The starting design is a nanobody directed at the bacterial large ribosomal subunit protein uL29. All structures and effects described here come from a prediction model, and real binding may differ.

Target sequence: MADAYKVADLRAKSADELQALLLDLKREQLNLRFQAATGQSEGQGRVRLLRRAIARIKTVAHQSKNSAGAKTSAAKS

Starting design: QVQLVESGGGLVQAGGSLRLSCAASGFTAERYIMYWYRQAPGKEREWVAAIAPFSIEIEYADSVKGRFTISRDNAKNTVYLQMNSLKPEDTAVYYCYVFKGGNYWGQGTQVTVSA

Residues are numbered sequentially along each chain, not by an antibody scheme. The nanobody sits against a mostly helical surface. Its Ile33, Ala52 and Pro53 cover a patch formed by the target's Leu21, Leu25, Leu49 and Leu50. Nearby, binder Glu57 and Glu59 pair with target arginines, while binder Tyr35 and Phe99 lie against target Glu28. Each mutant is compared with the working design, the best one so far.

## Mutant 1

What do I51T and F99W do? Binder Ile51 in CDR2 only grazes target Leu49, while Phe99 in CDR3 rests on target Arg27, Glu28 and Asn31.

Predicted binding is improved, and this becomes the working design. Thr51 has no lasting target contact. Trp99 covers the same residues and adds a hydrogen bond to Asn31, which may help, though either change could be responsible.

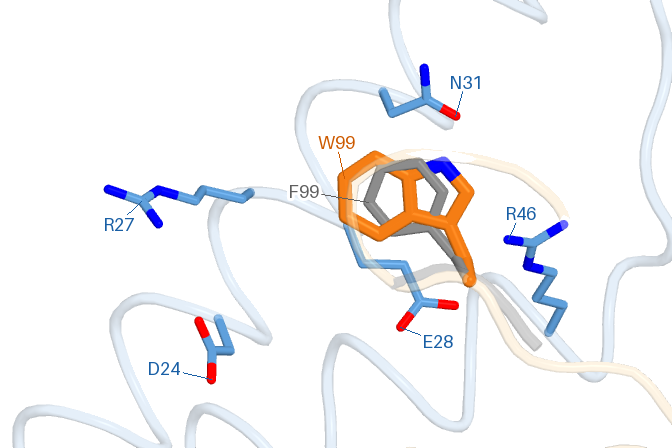
F99W beside target Arg27, Glu28 and Asn31, with the old side chain gray, the new one orange and target residues blue, as in all close-ups. Throughout, dashed lines are the polar contacts of just the one model drawn; the description keeps to bonds found in a majority of the models.

## Mutant 2

How do E30D and I33D fare in CDR1? In the working design, Glu30 forms a salt bridge with target Lys13, and Ile33 lies on target Leu25, Leu49 and Leu50.

The mutant is far less likely to bind, by the model, which finds no reliable placement for it. Asp33 would put a charge among leucines and near the acidic target Glu28, a plausible cause.

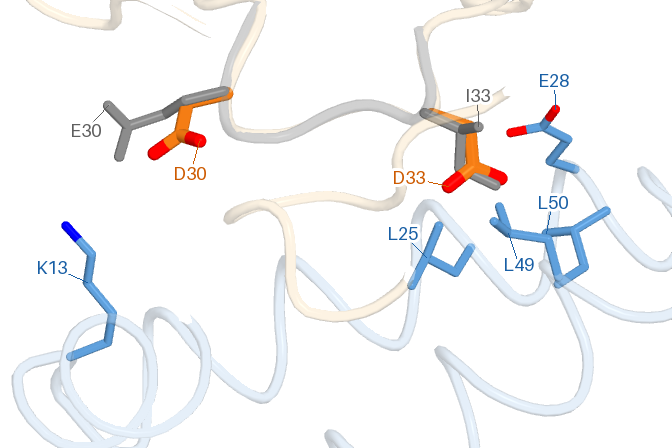
I33D and E30D with target Lys13, Leu25, Glu28, Leu49 and Leu50.

## Mutant 3

What happens with I33T and I56V? Binder Ile33 covers the leucine patch, and Ile56 in CDR2 touches target Lys6, Leu10, Ala53, Arg56 and Ile57.

The predicted effect is positive, and both changes are kept. Thr33 still touches Leu50 and now hydrogen-bonds to target Glu28, so a small, partly polar residue seems to suit this border. Val56 retains Leu10, Ala53 and Arg56, with a backbone hydrogen bond to the arginine. Target Arg46 trades its hydrogen bonds with binder Tyr35 and Tyr97 for one with Tyr37.

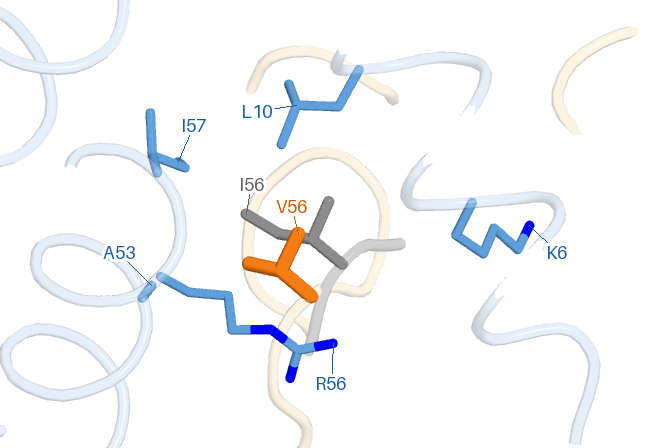
I56V with target Lys6, Leu10, Ala53, Arg56 and Ile57.

## Mutant 4

What follows from T51M and E59I in CDR2? Thr51 makes no consistent target contact, whereas Glu59 forms salt bridges with target Arg48 and Arg52 and leans on Leu49.

Predicted binding is sharply reduced, and no dependable pose emerges. Isoleucine cannot balance the arginines' charge, which is the likelier explanation, although Met51 may contribute.

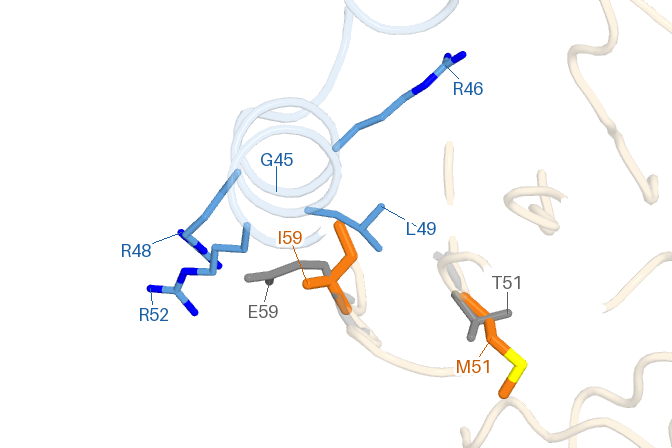
E59I and T51M near target Arg48, Leu49 and Arg52.

## Mutant 5

How does the design respond to Y32H and W99D? Binder Tyr32 in CDR1 just brushes target Asp24, and Trp99 covers target Arg27, Glu28 and Asn31.

The predicted effect is strongly negative, leaving the pose uncertain. Asp99 removes a broad ring and brings negative charge toward Glu28, which probably matters more than the change at the peripheral position 32.

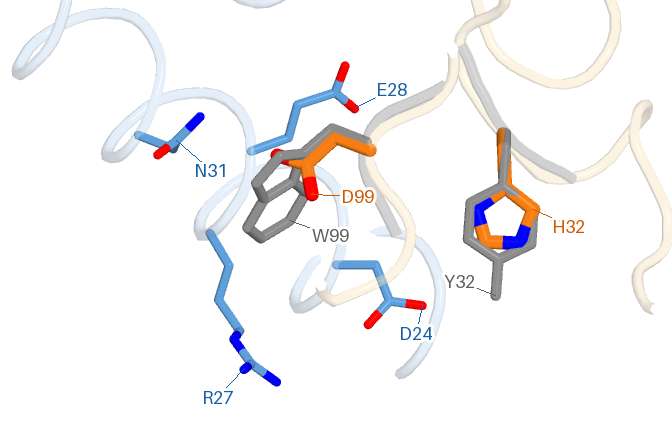
W99D and Y32H with target Asp24, Arg27, Glu28 and Asn31.

## Mutant 6

What do R31K and A52T bring? Binder Arg31 in CDR1 makes a salt bridge with target Asp24, and Ala52 in CDR2 sits on target Leu49.

By the model, this mutant is less likely to bind. Lys31 keeps the charge but loses the bridge, only skimming target Leu21. Thr52 touches target Leu49 and Ala53. Binder Glu57 gains a bridge to target Arg52, while Glu59 loses its bridge to Arg48. Lysine's shorter reach or threonine's added bulk could be the cause.

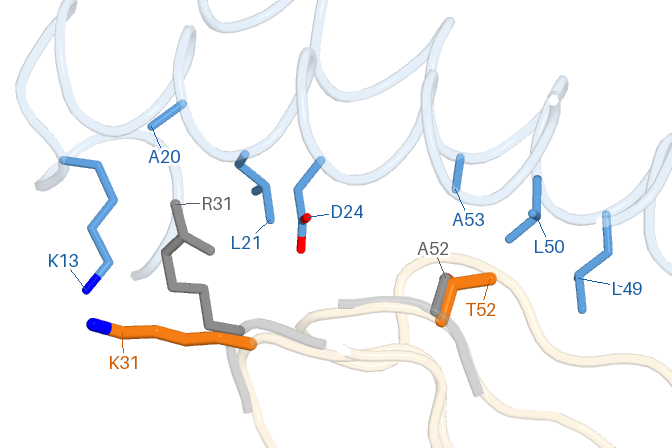
A52T and R31K with target Leu21, Asp24, Leu49 and Ala53.

## Mutant 7

Where do Y35I and T51S lead? Binder Tyr35 in CDR1 hydrogen-bonds to target Glu28 and lies against both it and Arg46; Thr51 has no regular partner.

They greatly reduce predicted binding. Ile35 keeps only Arg46, Ser51 hardly reaches target Leu49, and binder Thr33 leaves target Leu50. Losing the tyrosine's ring and hydroxyl beside Glu28 is the probable cost.

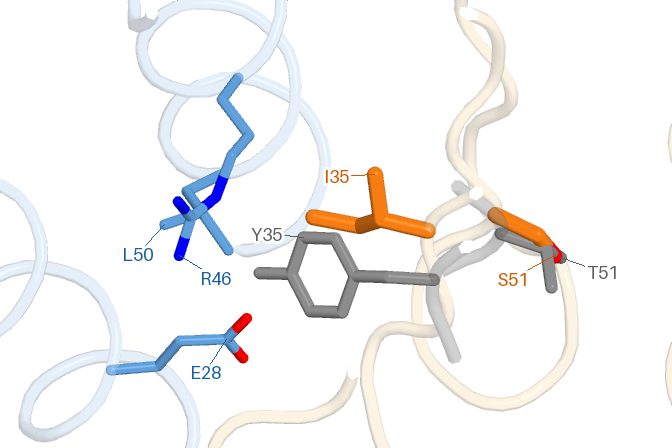
Y35I and T51S with target Glu28, Arg46 and Leu50.

## Mutant 8

What comes of Y32T and W99N? Binder Tyr32 has a faint contact with target Asp24, while Trp99 spans target Arg27, Glu28 and Asn31.

Predicted binding is much reduced. Thr32 finds no stable contact, and Asn99 only grazes Glu28 and Asn31. Since asparagine is neutral, this suggests that position 99 needs surface area, beyond simply avoiding charge.

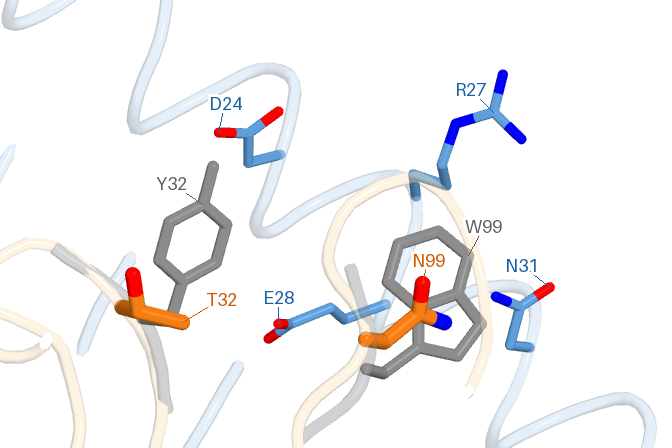
W99N and Y32T with target Asp24, Arg27, Glu28 and Asn31.

## Mutant 9

What is the effect of T33H and E59L? Binder Thr33 bonds to target Glu28 and touches Leu50; Glu59 pairs with target Arg48 and Arg52 beside Leu49.

The model rates this mutant much less likely to bind and cannot place it with confidence. Histidine may crowd position 33, and leucine, like isoleucine earlier, leaves the arginines without Glu59's charge.

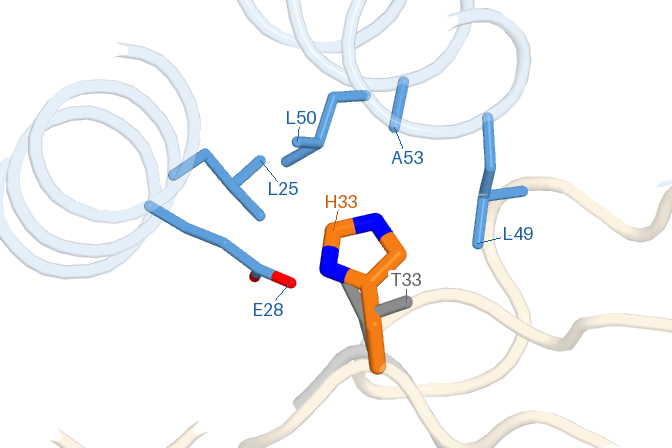
T33H with target Leu25, Glu28, Leu49 and Leu50.

## Mutant 10

How do E30Y and W99F play out? Binder Glu30 now sits close to the like-charged target Asp9, and Trp99 rests on target Arg27, Glu28 and Asn31, without its earlier hydrogen bond.

Predicted binding is improved, making this the working design. Tyr30 lies against Asp9 and hydrogen-bonds to it, plausibly turning repulsion into attraction. The restored Phe99 covers the same residues as tryptophan, so either ring seems to serve. Binder Asn103 gains a hydrogen bond to target Asn31, while Thr33 slips off target Leu50.

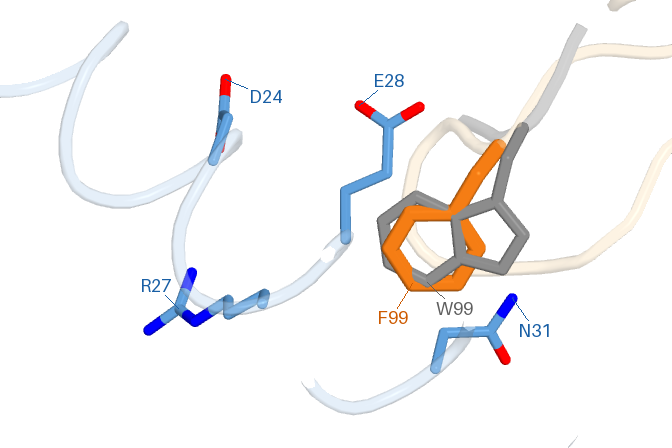
W99F with target Asp24, Arg27, Glu28 and Asn31.

## Mutant 11

What happens with P53A and F99R? Binder Pro53 in CDR2 nestles against target Leu21 and Leu25, and Phe99 against target Arg27, Glu28 and Asn31.

The predicted effect is heavily negative, with no trustworthy pose. Alanine may loosen the loop and cover the leucines less well, while Arg99 would bring positive charge near Arg27.

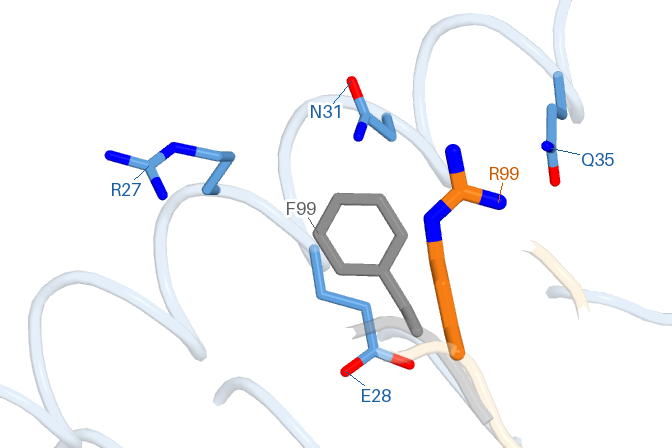
F99R with target Arg27, Glu28, Asn31 and Gln35.

## Mutant 12

How do Y35I and S55K fare together? Binder Tyr35 bonds to target Glu28 and presses on it and Arg46; Ser55 in CDR2 only brushes target Tyr5.

Predicted binding is severely reduced, and the model settles on no clear arrangement. Y35I has now done poorly with different companions, which points toward the lost tyrosine without isolating it.

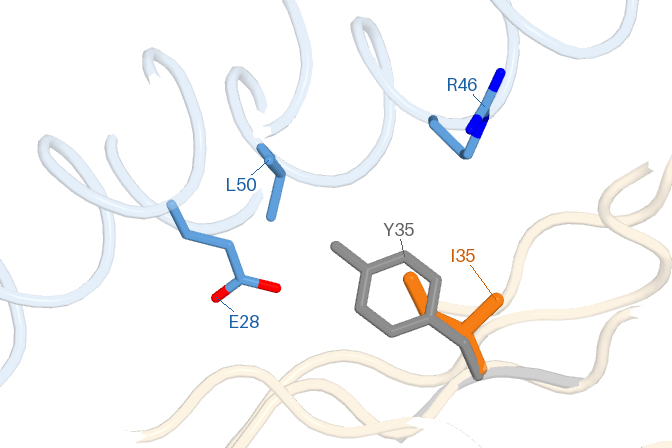
Y35I with target Glu28, Arg46 and Leu50.

## Mutant 13

What do V56I and I58T do in CDR2? Val56 now lies on target Tyr5 and Ala53, and Ile58 lightly touches target Asp3 and Leu49.

This pair is far less likely to bind, by the model. Ile56 only skims target Asp3 and Lys6, Thr58 skims Leu49 and Arg52, and binder Pro53 shifts from target Leu21 toward Ala53. Isoleucine made broad contact at 56 in the starting design, so size alone does not explain the result.

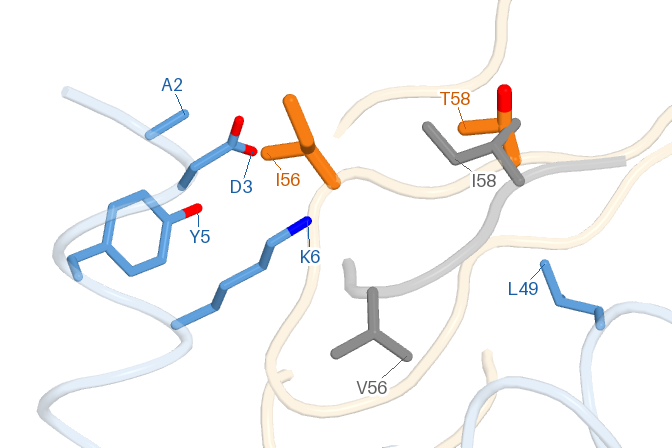
V56I and I58T with target Asp3, Tyr5, Lys6 and Leu49.

## Mutant 14

What follows from T33R and F99L? Binder Thr33 hydrogen-bonds to target Glu28, and Phe99 covers that glutamate along with Arg27 and Asn31.

The predicted effect is markedly negative, and the nanobody adopts a different pose. Arg33 forms salt bridges with target Asp24 and Glu28 and a hydrogen bond to Tyr5, but comes close to the like-charged Arg46. Leu99 keeps only Arg27. The new bridges apparently cannot make up for the disturbed fit.

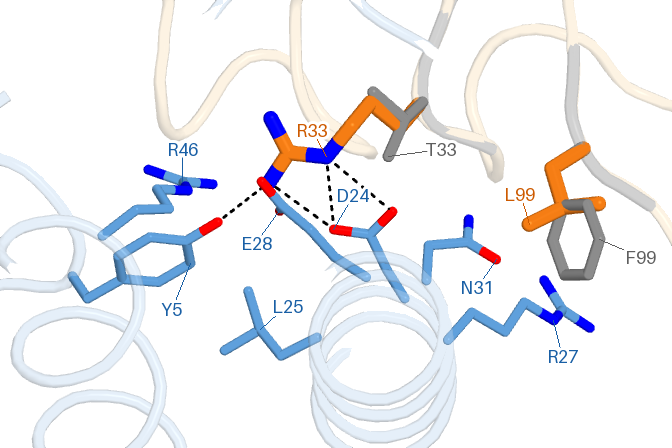
T33R and F99L with target Tyr5, Asp24, Arg27, Glu28 and Arg46.

## Mutant 15

How does the design respond to T33F and V56W? Binder Thr33 bonds to target Glu28, while Val56 touches target Tyr5 and Ala53.

Predicted binding is reduced by a wide margin. Phe33 covers target Leu25, Leu49, Leu50 and Ala53, and Trp56 reaches Leu10, Ala53 and Ile57. However, the pose shifts, separating binder Tyr30 from target Asp9 and binder Ala52 from target Leu49. The large rings probably gain their contacts by displacing their neighbors.

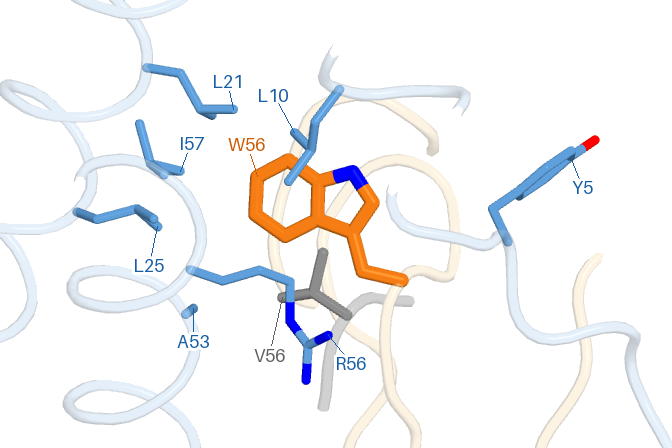
V56W with target Tyr5, Leu10, Ala53 and Ile57.

## Mutant 16

What comes of Y30E and F99D? Binder Tyr30 lies against target Asp9 and bonds to it; Phe99 rests on target Arg27, Glu28 and Asn31.

The mutant is much less likely to bind, by the model, and its placement is unresolved. Earlier working designs tolerated Glu30, so suspicion falls mainly on aspartate replacing the ring at 99.

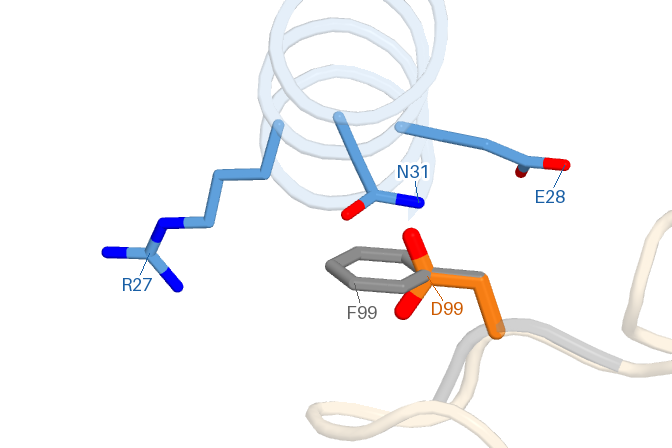
F99D with target Arg27, Glu28 and Asn31.

## Mutant 17

Where do E57S and Y97L lead? Binder Glu57 forms a salt bridge with target Arg56 and lies along Leu49, Arg52 and Ala53. Tyr97 in CDR3 hydrogen-bonds to target Asn31 and Gln35.

The predicted effect is deeply negative, with no convincing pose. Serine lacks the charge and leucine the hydroxyl for those bonds, so either loss could account for it.

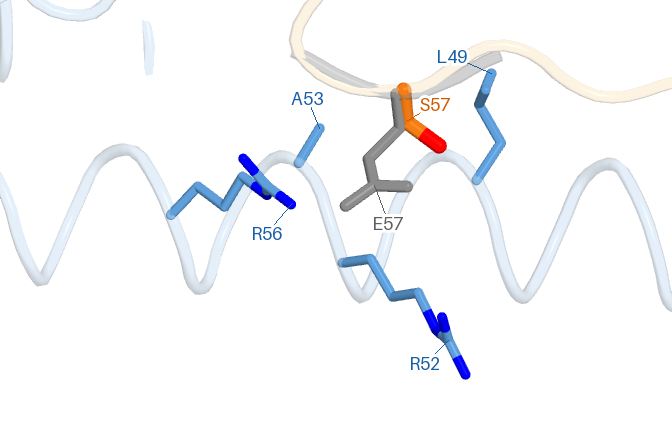
E57S with target Leu49, Arg52, Ala53 and Arg56.

## The resulting design

Mutant 10 is the best overall, differing from the start by E30Y, I33T, I51T and I56V. Its predicted binding is greatly improved, and the model is confident in its interface.

Final design: QVQLVESGGGLVQAGGSLRLSCAASGFTAYRYTMYWYRQAPGKEREWVAATAPFSVEIEYADSVKGRFTISRDNAKNTVYLQMNSLKPEDTAVYYCYVFKGGNYWGQGTQVTVSA

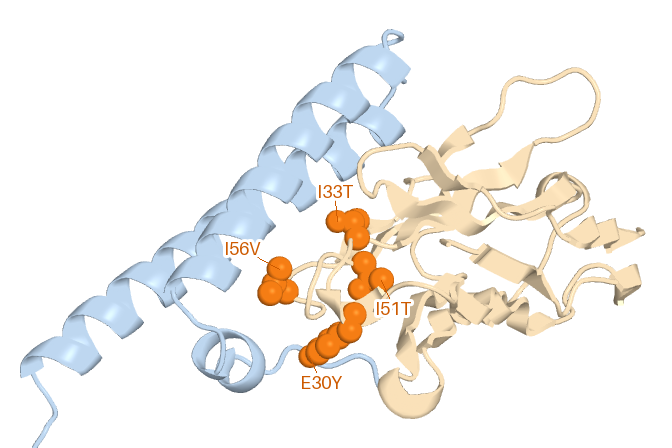
The final complex, with the target pale blue, the binder pale orange and side chains that differ from the start as orange spheres.

## What the target wants

Because changes came in pairs, preferences at single positions remain inferences. The predictions favor hydrogen-bond donors around target Glu28, supplied by binder Thr33 and Tyr35, with phenylalanine or tryptophan at 99 covering target Arg27, Glu28 and Asn31. On the target's leucines and Ala53, they favor compact binder residues such as Ala52, Pro53 and Val56, with Phe54 alongside.

The charged edges appear to want matched partners: binder Glu57 and Glu59 for target Arg56 and Arg48, binder Arg31 for target Asp24, and a neutral Tyr30 for target Asp9. Binder Tyr97 adds hydrogen bonds to target Asn31 and Gln35.

The predictions argue against charge or bulky rings at binder position 33, nonaromatic residues at 99, and giving up Tyr35 or the glutamates at 57 and 59. Extra contacts that come with a displaced pose are also disfavored.